Biochemist: What surface does this nanobody cover on GL20777, from the pseudoobscura subgroup?

The target is: MPCTILLLIQPDERLEKRTYARFQSIDDCVNRVFAIYESLLERKYPEMPVIHYDIAELFDFMDELKDIVCLVQQEGASEYVPRNKQWIKEQIFANMGRTFKKERKSWEEEA

The starting binder is: ELQLVESGGGLVQAGGSLTVSCAASGFTFSKYFMGWSRQAPGKERELVAGISSNGSPLYADTVKGRFTISRDNAKNTLYLQMNSLKPEDTAMYYCARIILRPGSYGRAGHYWGQGTQVTVSG

Predicted starting complex, target first:
Amino acid sequence: MPCTILLLIQPDERLEKRTYARFQSIDDCVNRVFAIYESLLERKYPEMPVIHYDIAELFDFMDELKDIVCLVQQEGASEYVPRNKQWIKEQIFANMGRTFKKERKSWEEEA
Amino acid sequence: ELQLVESGGGLVQAGGSLTVSCAASGFTFSKYFMGWSRQAPGKERELVAGISSNGSPLYADTVKGRFTISRDNAKNTLYLQMNSLKPEDTAMYYCARIILRPGSYGRAGHYWGQGTQVTVSG
């Protein structure tokens, strides 16, 4: 569905580190949230050939941010509706459902 | 070996209720985000509900308000209580341990059981 979404993130107490990004779809916004966290994982573990993580790690990362919020404007609307971190987590879950696939044993870390 | 065993499926009338269960073994169940997926004949698999290690639930819009996911970490068991069932809820229901990796597609998911059939008539 076409819309305008503003993703606003403040990583820590420093106001000058606040970022803002605009998207035309919820999926693009969610993919940016995934990409931010995954980039941190890749930088933290640059020599690991395969990085797997639990969604709880992404949610913990989001909880550690000083602030994260979306402002959503539907096509044709004049106003933005604020959406909190819980709503963003719900959109992440919906995105995972659209990209969900069966994968056995190739990702298993505890067998 | 990691095992996920679903049970509790059956035939139910539209508007009825049913609870399915998943017994987990072979991993530290309490550590991971767990979920339920479903697949109807001729359709792609969809993730319908998930629950974090601390018990925070998430739902697909198609089931929100009707389904309740829960976990009992002492029993290594995942539950899905389904109320106000509709014929479109008819599907094979799979317990899933959800694992993510970086990328645009194929980012999420496992399931390890044979599933349990839920059929909603009427």
């Amino acid at each position: 569905m076409p819309c305008t979404i503003l993703l606003l993130i403040q990583p820590d107490e420093r106001l000058e580190k606040r970022t803002y990004a605009r998207f035309q779809s919820i999926d693009d916004c969610v993919n940016r949230v995934f990409a931010i966290y995954e980039s941190l994982l890749e930088r933290k573990y640059p020599e690991m050939p395969v990085i797997h993580y639990d969604i709880a790690e992404l949610f913990d990362f989001m909880d550690e941010l000083k602030d994260i919020v979306c402002l959503v404007q539907q096509e044709g609307a004049s106003e933005y509706v604020p959406r909190n971190k819980q709503w963003i987590k719900e959109q992440i879950f919906a995105n995972m459902g659209r990209t969900f696939k069966k994968e056995r044993k190739s990702w298993e870390e505890e067998a | 070996e990691l095992q996920l065993v679903e049970s509790g499926g059956g035939l139910v009338q539209a508007g009825g209720s049913l609870t399915v269960s998943c017994a987990a073994s072979g991993f530290t169940f309490s550590k991971y985000f767990m979920g339920w997926s479903r697949q109807a004949p001729g359709k792609e698999r969809e993730l319908v509900a998930g629950i974090s290690s601390n018990g925070s639930p998430l739902y697909a819009d198609t089931v929100k308000g009707r389904f309740t996911i829960s976990r009992d970490n002492a029993k290594n068991t995942l539950y899905l209580q389904m109320n106000s069932l509709k014929p479109e809820d008819t599907a094979m229901y799979y317990c899933a341990r959800i694992i993510l990796r970086p990328g645009s597609y194929g980012r999420a998911g496992h399931y390890w059981g044979q599933g349990t059939q839920v059929t909603v008539s009427g």

Structural biologist: It covers several helices and a loop, with both hydrophobic and charged side chains. Every structure and binding effect we discuss is a computational prediction, not a measurement. Numbering runs sequentially along each chain, without an antibody scheme. Each candidate is made from the parent, the best binder so far.

Biochemist: What do F27S in CDR1 and Y59R in CDR2 do?

Structural biologist: Predicted binding is essentially unchanged, so the parent stays. Position 27 has no lasting target contact either way, and arginine at 59 only grazes target F93, as tyrosine does. Binder R97 gains a salt bridge to target D54, without evident benefit.

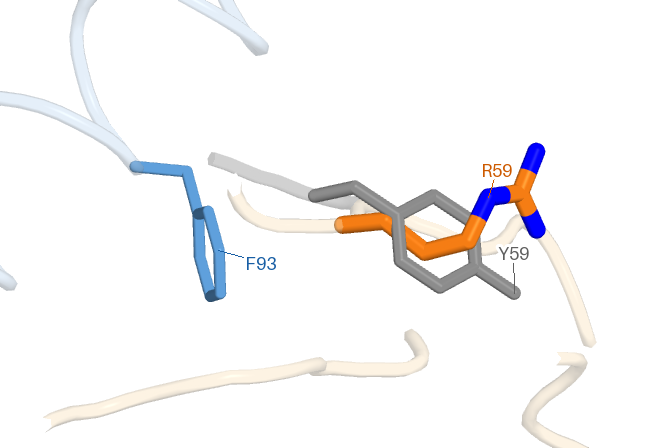
Y59R beside target F93, with the old side chain gray, the new one orange and target residues blue. In every panel, a dashed line is a polar contact in that particular model; a bond that most other predictions lack is treated as absent in the text.

Biochemist: And F33K with S104L?

Structural biologist: The predicted effect is strongly negative, and the candidate cannot be placed reliably. In the parent, F33 lies against target I55 and F93, with a backbone hydrogen bond to D54, while binder S104 makes no steady contact. A charge on that hydrophobic patch is the likelier cause, though neither mutation is isolated.

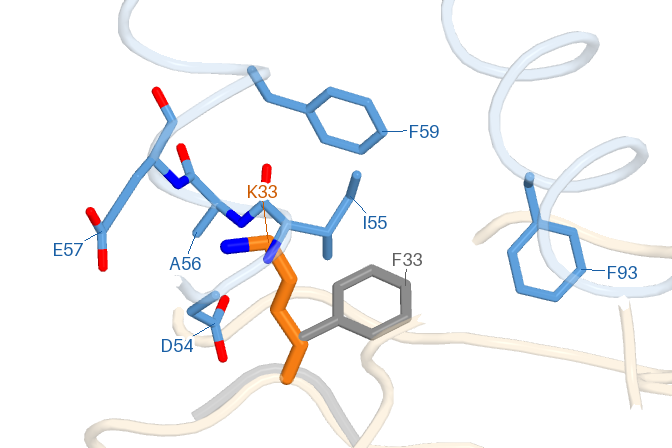
F33K laid onto the parent's pose, near target D54, I55 and F93.

Biochemist: What about L100M and A108F in CDR3?

Structural biologist: They are predicted to be harmless, but are not kept. Methionine preserves leucine's backbone hydrogen bond with target Y53 and its packing against Y53 and I55, trading M96 for F34. Phenylalanine reaches beyond target M96 to T99 and F100, so more contact need not mean a better design.

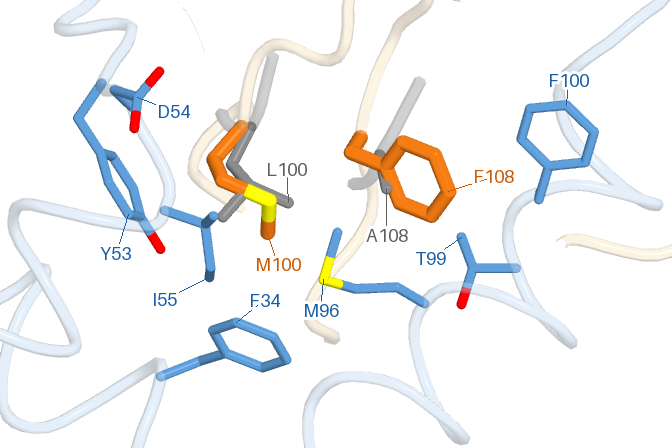
L100M and A108F among target F34, Y53, I55, M96 and F100.

Biochemist: How does L58D with L100Y fare?

Structural biologist: Predicted binding is sharply reduced, with no trustworthy pose. The parent's L58 covers target F59, E90 and F93, so aspartate would put a negative charge beside aromatic rings and another acid. Tyrosine at 100 might also crowd the target loop around Y53. Either could be responsible.

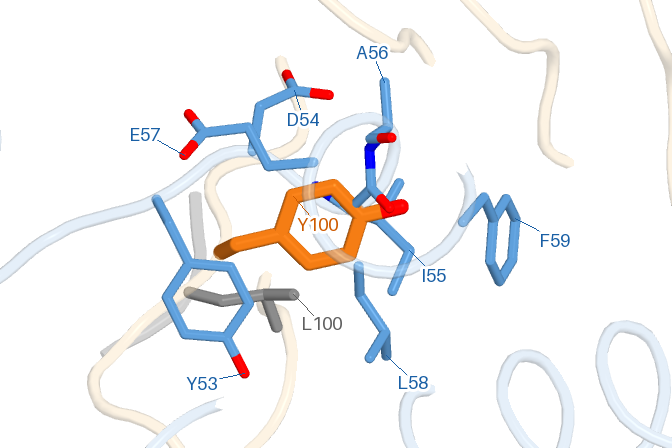
L100Y laid onto the parent's pose, near target Y53, D54 and I55.

Biochemist: What happens with R101P and G109Y?

Structural biologist: The pair is predicted to be harmful. Proline still touches target H52, but gives up arginine's contact with W107 and salt bridge to E103. Tyrosine settles against target H52 and W107, apparently too little compensation, especially as binder I99 loses target W107 and binder P102 loses target E38.

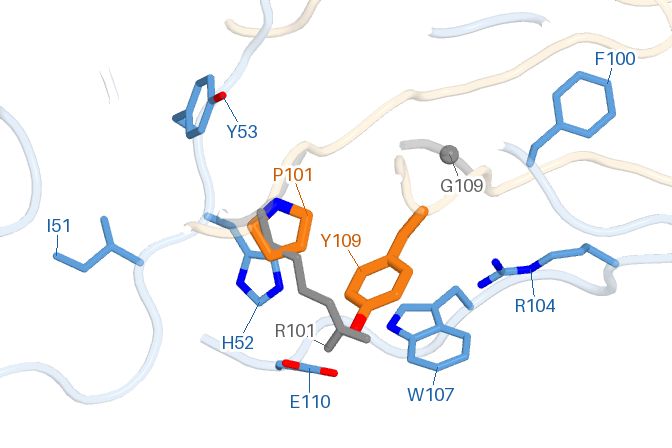
R101P and G109Y near target H52 and W107.

Biochemist: And P102L with H110F?

Structural biologist: The predicted effect is about neutral, and the parent stands. Leucine keeps target E38 and I51, exchanges Y53 for L41 and E42, and adds a backbone hydrogen bond with I51. Phenylalanine rests on target F100, which histidine only brushes.

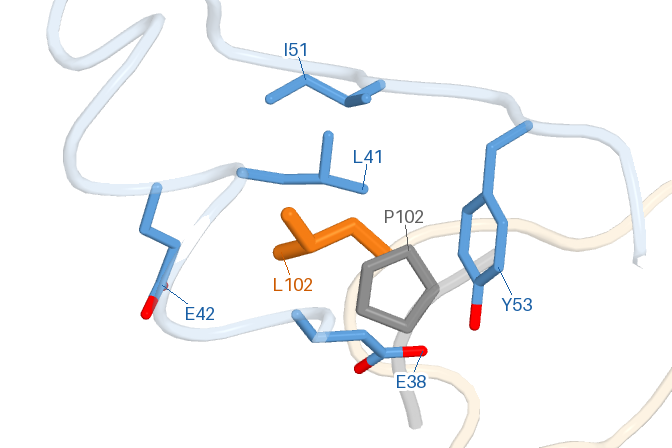
P102L among target E38, L41, E42, I51 and Y53.

Biochemist: What comes of S52N and Y105H?

Structural biologist: Predicted binding is improved, making this the new parent. Neither original residue has a steady target contact. Now asparagine meets target A56, histidine skims N31, F34 and E38, and binder F33 gains target F59. A closer fit around CDR1 and CDR2 may explain it, but the credit belongs to the pair.

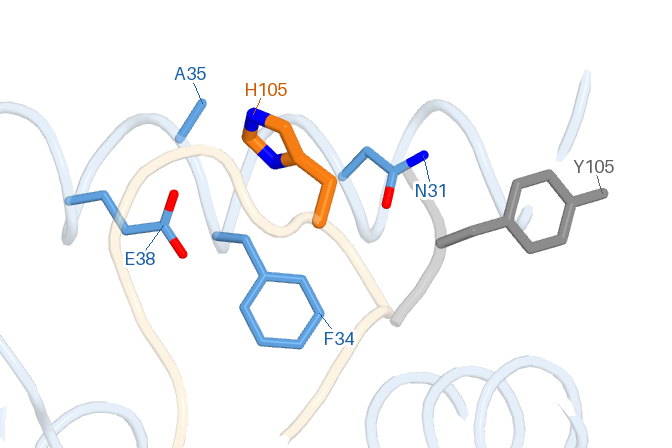
Y105H near target N31, F34 and E38, with the old binder laid onto the new pose.

Biochemist: How about I99S with H110Y?

Structural biologist: Predicted binding is roughly unchanged, and neither is carried forward. The smaller serine keeps target W107 but loses H52. Tyrosine stays against target F100, without the backbone hydrogen bond to target K105 that histidine makes in this parent.

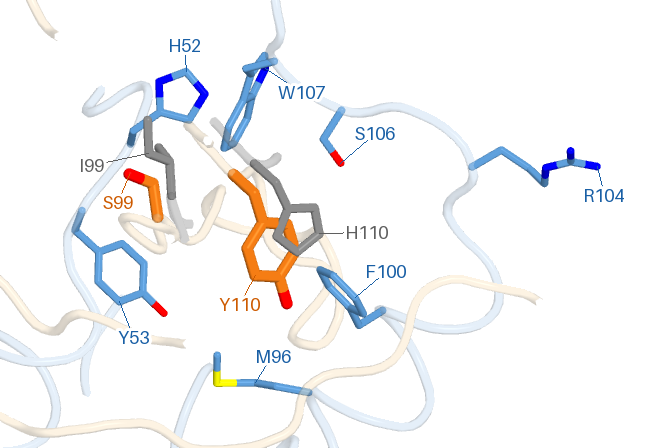
I99S and H110Y near target H52, F100 and W107.

Biochemist: What does I98P do alone?

Structural biologist: It is predicted to be harmless, with no gain to displace the parent. Isoleucine touches target F100, whereas proline lies against I55 and M96, exchanging one hydrophobic surface for another.

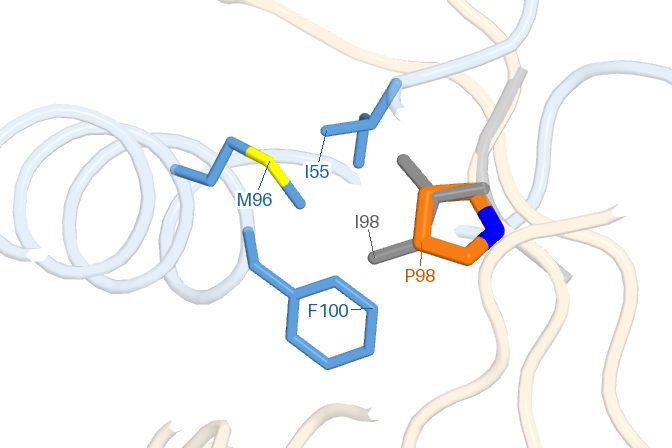
I98P beside target I55, M96 and F100.

Biochemist: And P102Y?

Structural biologist: Here the predicted effect is negative. Tyrosine hydrogen-bonds to target E42 and makes a backbone bond with I51, but loses Y53. Binder G103 also loses its backbone hydrogen bond to target E38. Since leucine is tolerated here in an earlier pair, the bulky ring may be the trouble, more than the loss of proline.

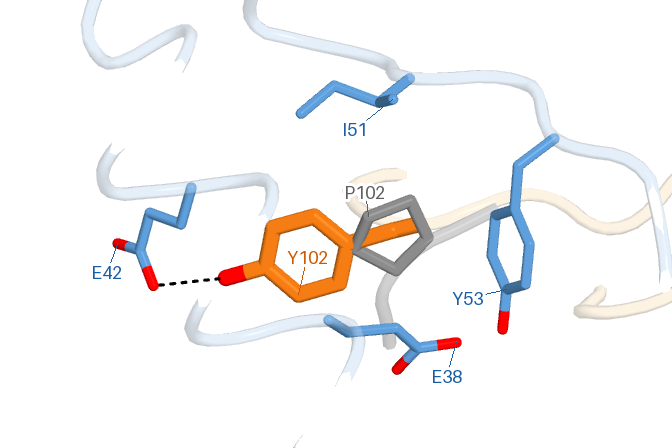
P102Y among target E38, E42, I51 and Y53.

Biochemist: What about I98P together with G109K?

Structural biologist: The predicted effect is positive, and both join the parent. Proline again meets target I55 and M96. Where glycine hardly reaches the target, lysine lies along W107 and forms a salt bridge with E110, suiting its long, positively tipped chain. Because I98P alone is neutral, lysine appears to make the difference, at least alongside proline.

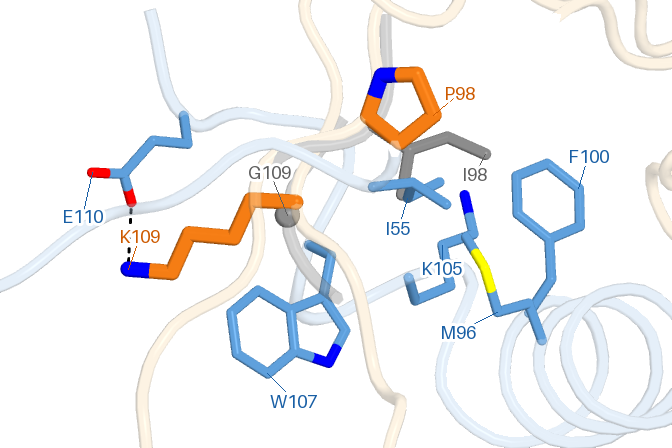
I98P and G109K near target I55, M96, W107 and E110.

Biochemist: What follows from P98I and K109Y?

Structural biologist: Predicted binding is reduced. Isoleucine keeps target M96 but not I55, and tyrosine touches target K102 instead of W107 and E110, forfeiting the salt bridge. The pose shifts too, taking binder framework residues S37 and R45 off target F100. This fits a useful role for lysine without isolating it.

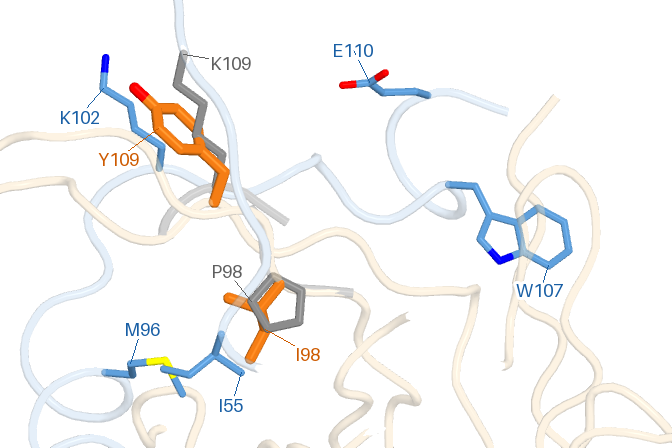
P98I and K109Y with target I55, M96, K102, W107 and E110.

Biochemist: How does P102L do with H110M?

Structural biologist: Together they are predicted to be harmless, though the parent remains. Leucine again gains the backbone bond with target I51 and loses Y53, while methionine touches target M96 as well as F100. Losses elsewhere, including binder G106's backbone hydrogen bond to target T99, may offset these gains.

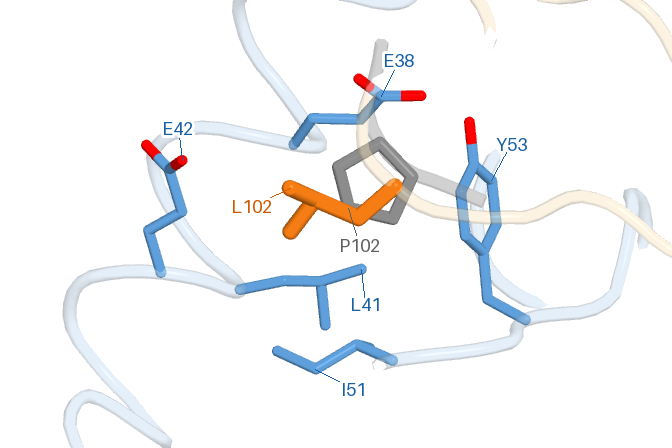
P102L beside target E38, E42, I51 and Y53.

Biochemist: And H110F by itself?

Structural biologist: Its predicted effect is close to neutral, so it is not adopted. Either ring sits against target F100. Phenylalanine finds no new partner, and binder K109 loses its salt bridge to target E110.

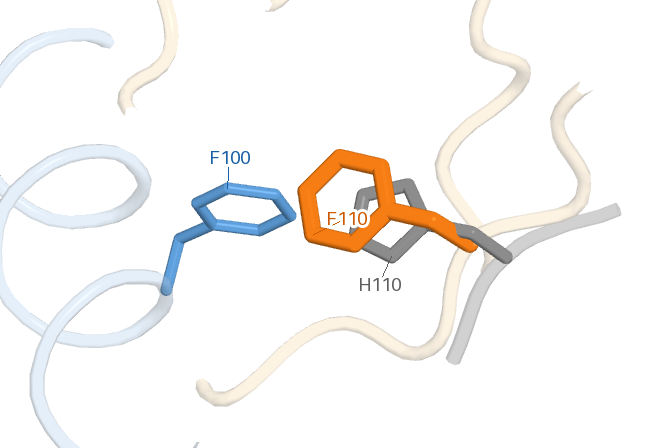
H110F beside target F100.

Biochemist: What do Y32M and F33L do in CDR1?

Structural biologist: They are predicted to be very harmful, leaving no dependable pose. The parent's Y32 rests on target D54, and its F33 spans target I55, F59 and F93. Both candidates that replace F33 fare badly, suggesting that its broad aromatic ring matters, although each carries a second mutation.

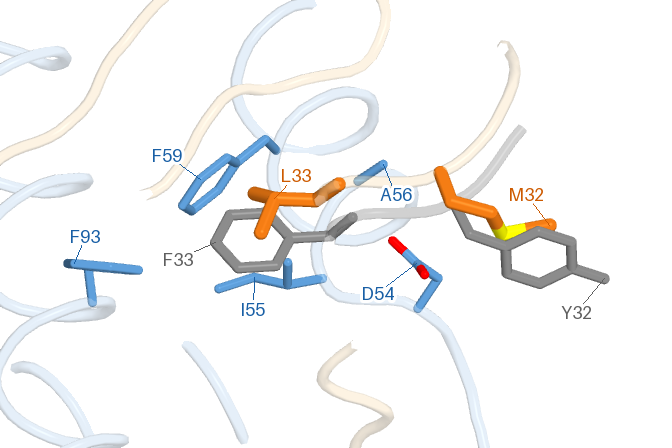
Y32M and F33L near target D54, I55, F59 and F93.

Biochemist: And H110Y by itself?

Structural biologist: It is predicted to be helpful and becomes part of the parent. Tyrosine keeps target F100 and adds W107, although binder S37 loses target F100. Phenylalanine brings no such gain, so the hydroxyl's extra reach or polarity may matter. The earlier neutral candidate with H110Y also carries I99S and lacks P98 and K109, so the benefit seems to depend on context.

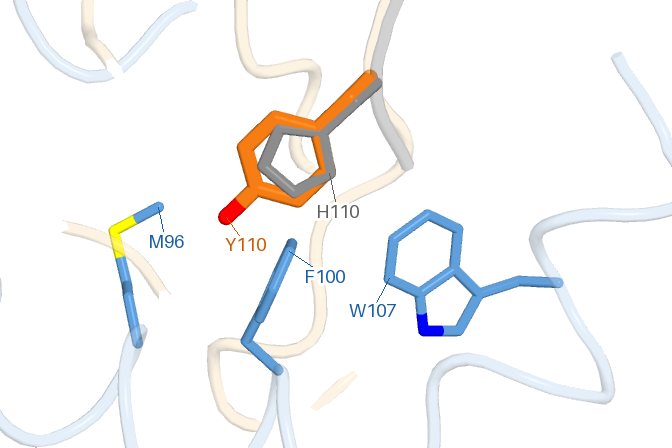
H110Y among target M96, F100 and W107.

Biochemist: How do R107Y and A108L fare?

Structural biologist: They reduce predicted binding. Arginine lies against target T99, E103 and W107 and forms a salt bridge with E103, whereas uncharged tyrosine merely touches E103. Leucine sits more fully on target M96, but binder G106 loses its bond to target T99. Lost polar contacts plausibly outweigh the added packing.

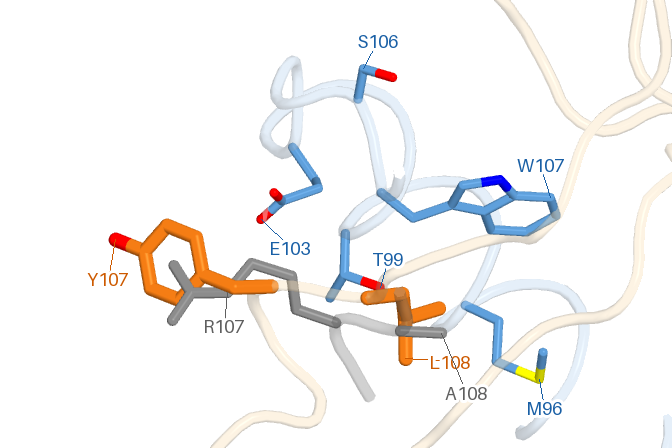
R107Y and A108L near target M96, T99, E103 and W107.

Biochemist: What about Y59F with R101K?

Structural biologist: These leave predicted binding about unchanged, and the parent stays. Both are conservative: position 59 still just brushes target F93, and lysine leans on target H52 as arginine does.

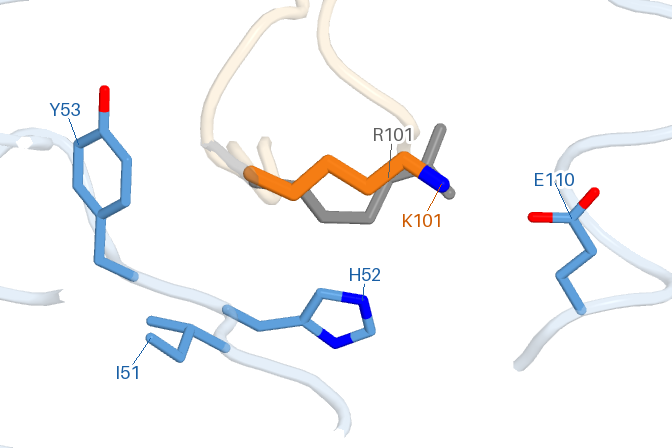
R101K near target I51, H52 and Y53.

Biochemist: Which design is best overall?

Structural biologist: The one carrying S52N, I98P, Y105H, G109K and H110Y. Its predicted binding is greatly improved over the start, and its interface is modelled with confidence.

Its sequence is: ELQLVESGGGLVQAGGSLTVSCAASGFTFSKYFMGWSRQAPGKERELVAGINSNGSPLYADTVKGRFTISRDNAKNTLYLQMNSLKPEDTAMYYCARPILRPGSHGRAKYYWGQGTQVTVSG

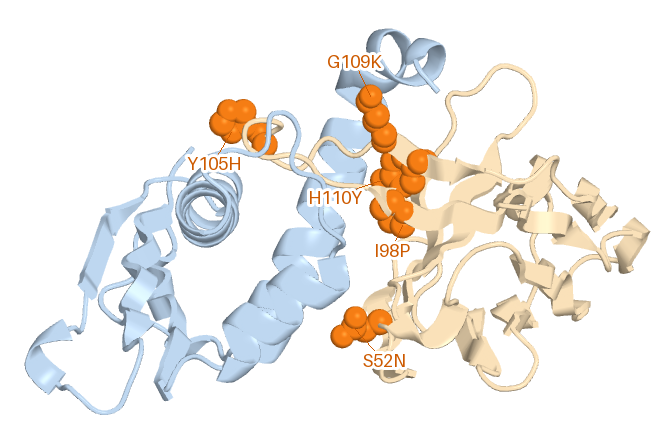
The final complex, with the target pale blue, the binder pale orange and side chains that differ from the start as orange spheres.

Biochemist: So what does this target want from a binder?

Structural biologist: The predictions favor hydrophobic cover for target I55, F59, F93, M96 and F100, supplied by the binder's aromatic F33 with L47, L58 and P98, and bordered by N52. Along the target loop, they favor leucine or methionine at binder 100, with a backbone bond to target Y53, and proline or leucine at binder 102.

At the target's C-terminal end, they favor binder Y110 spanning target F100 and W107, and long positive side chains at binder 107 and 109, pairing with target E103 and E110 respectively.

They disfavor tyrosine at binder 102. Less certainly, because the mutations come in pairs, they disfavor replacing binder F33, an acid at 58, proline at 101, and tyrosine at 100, 107 or 109.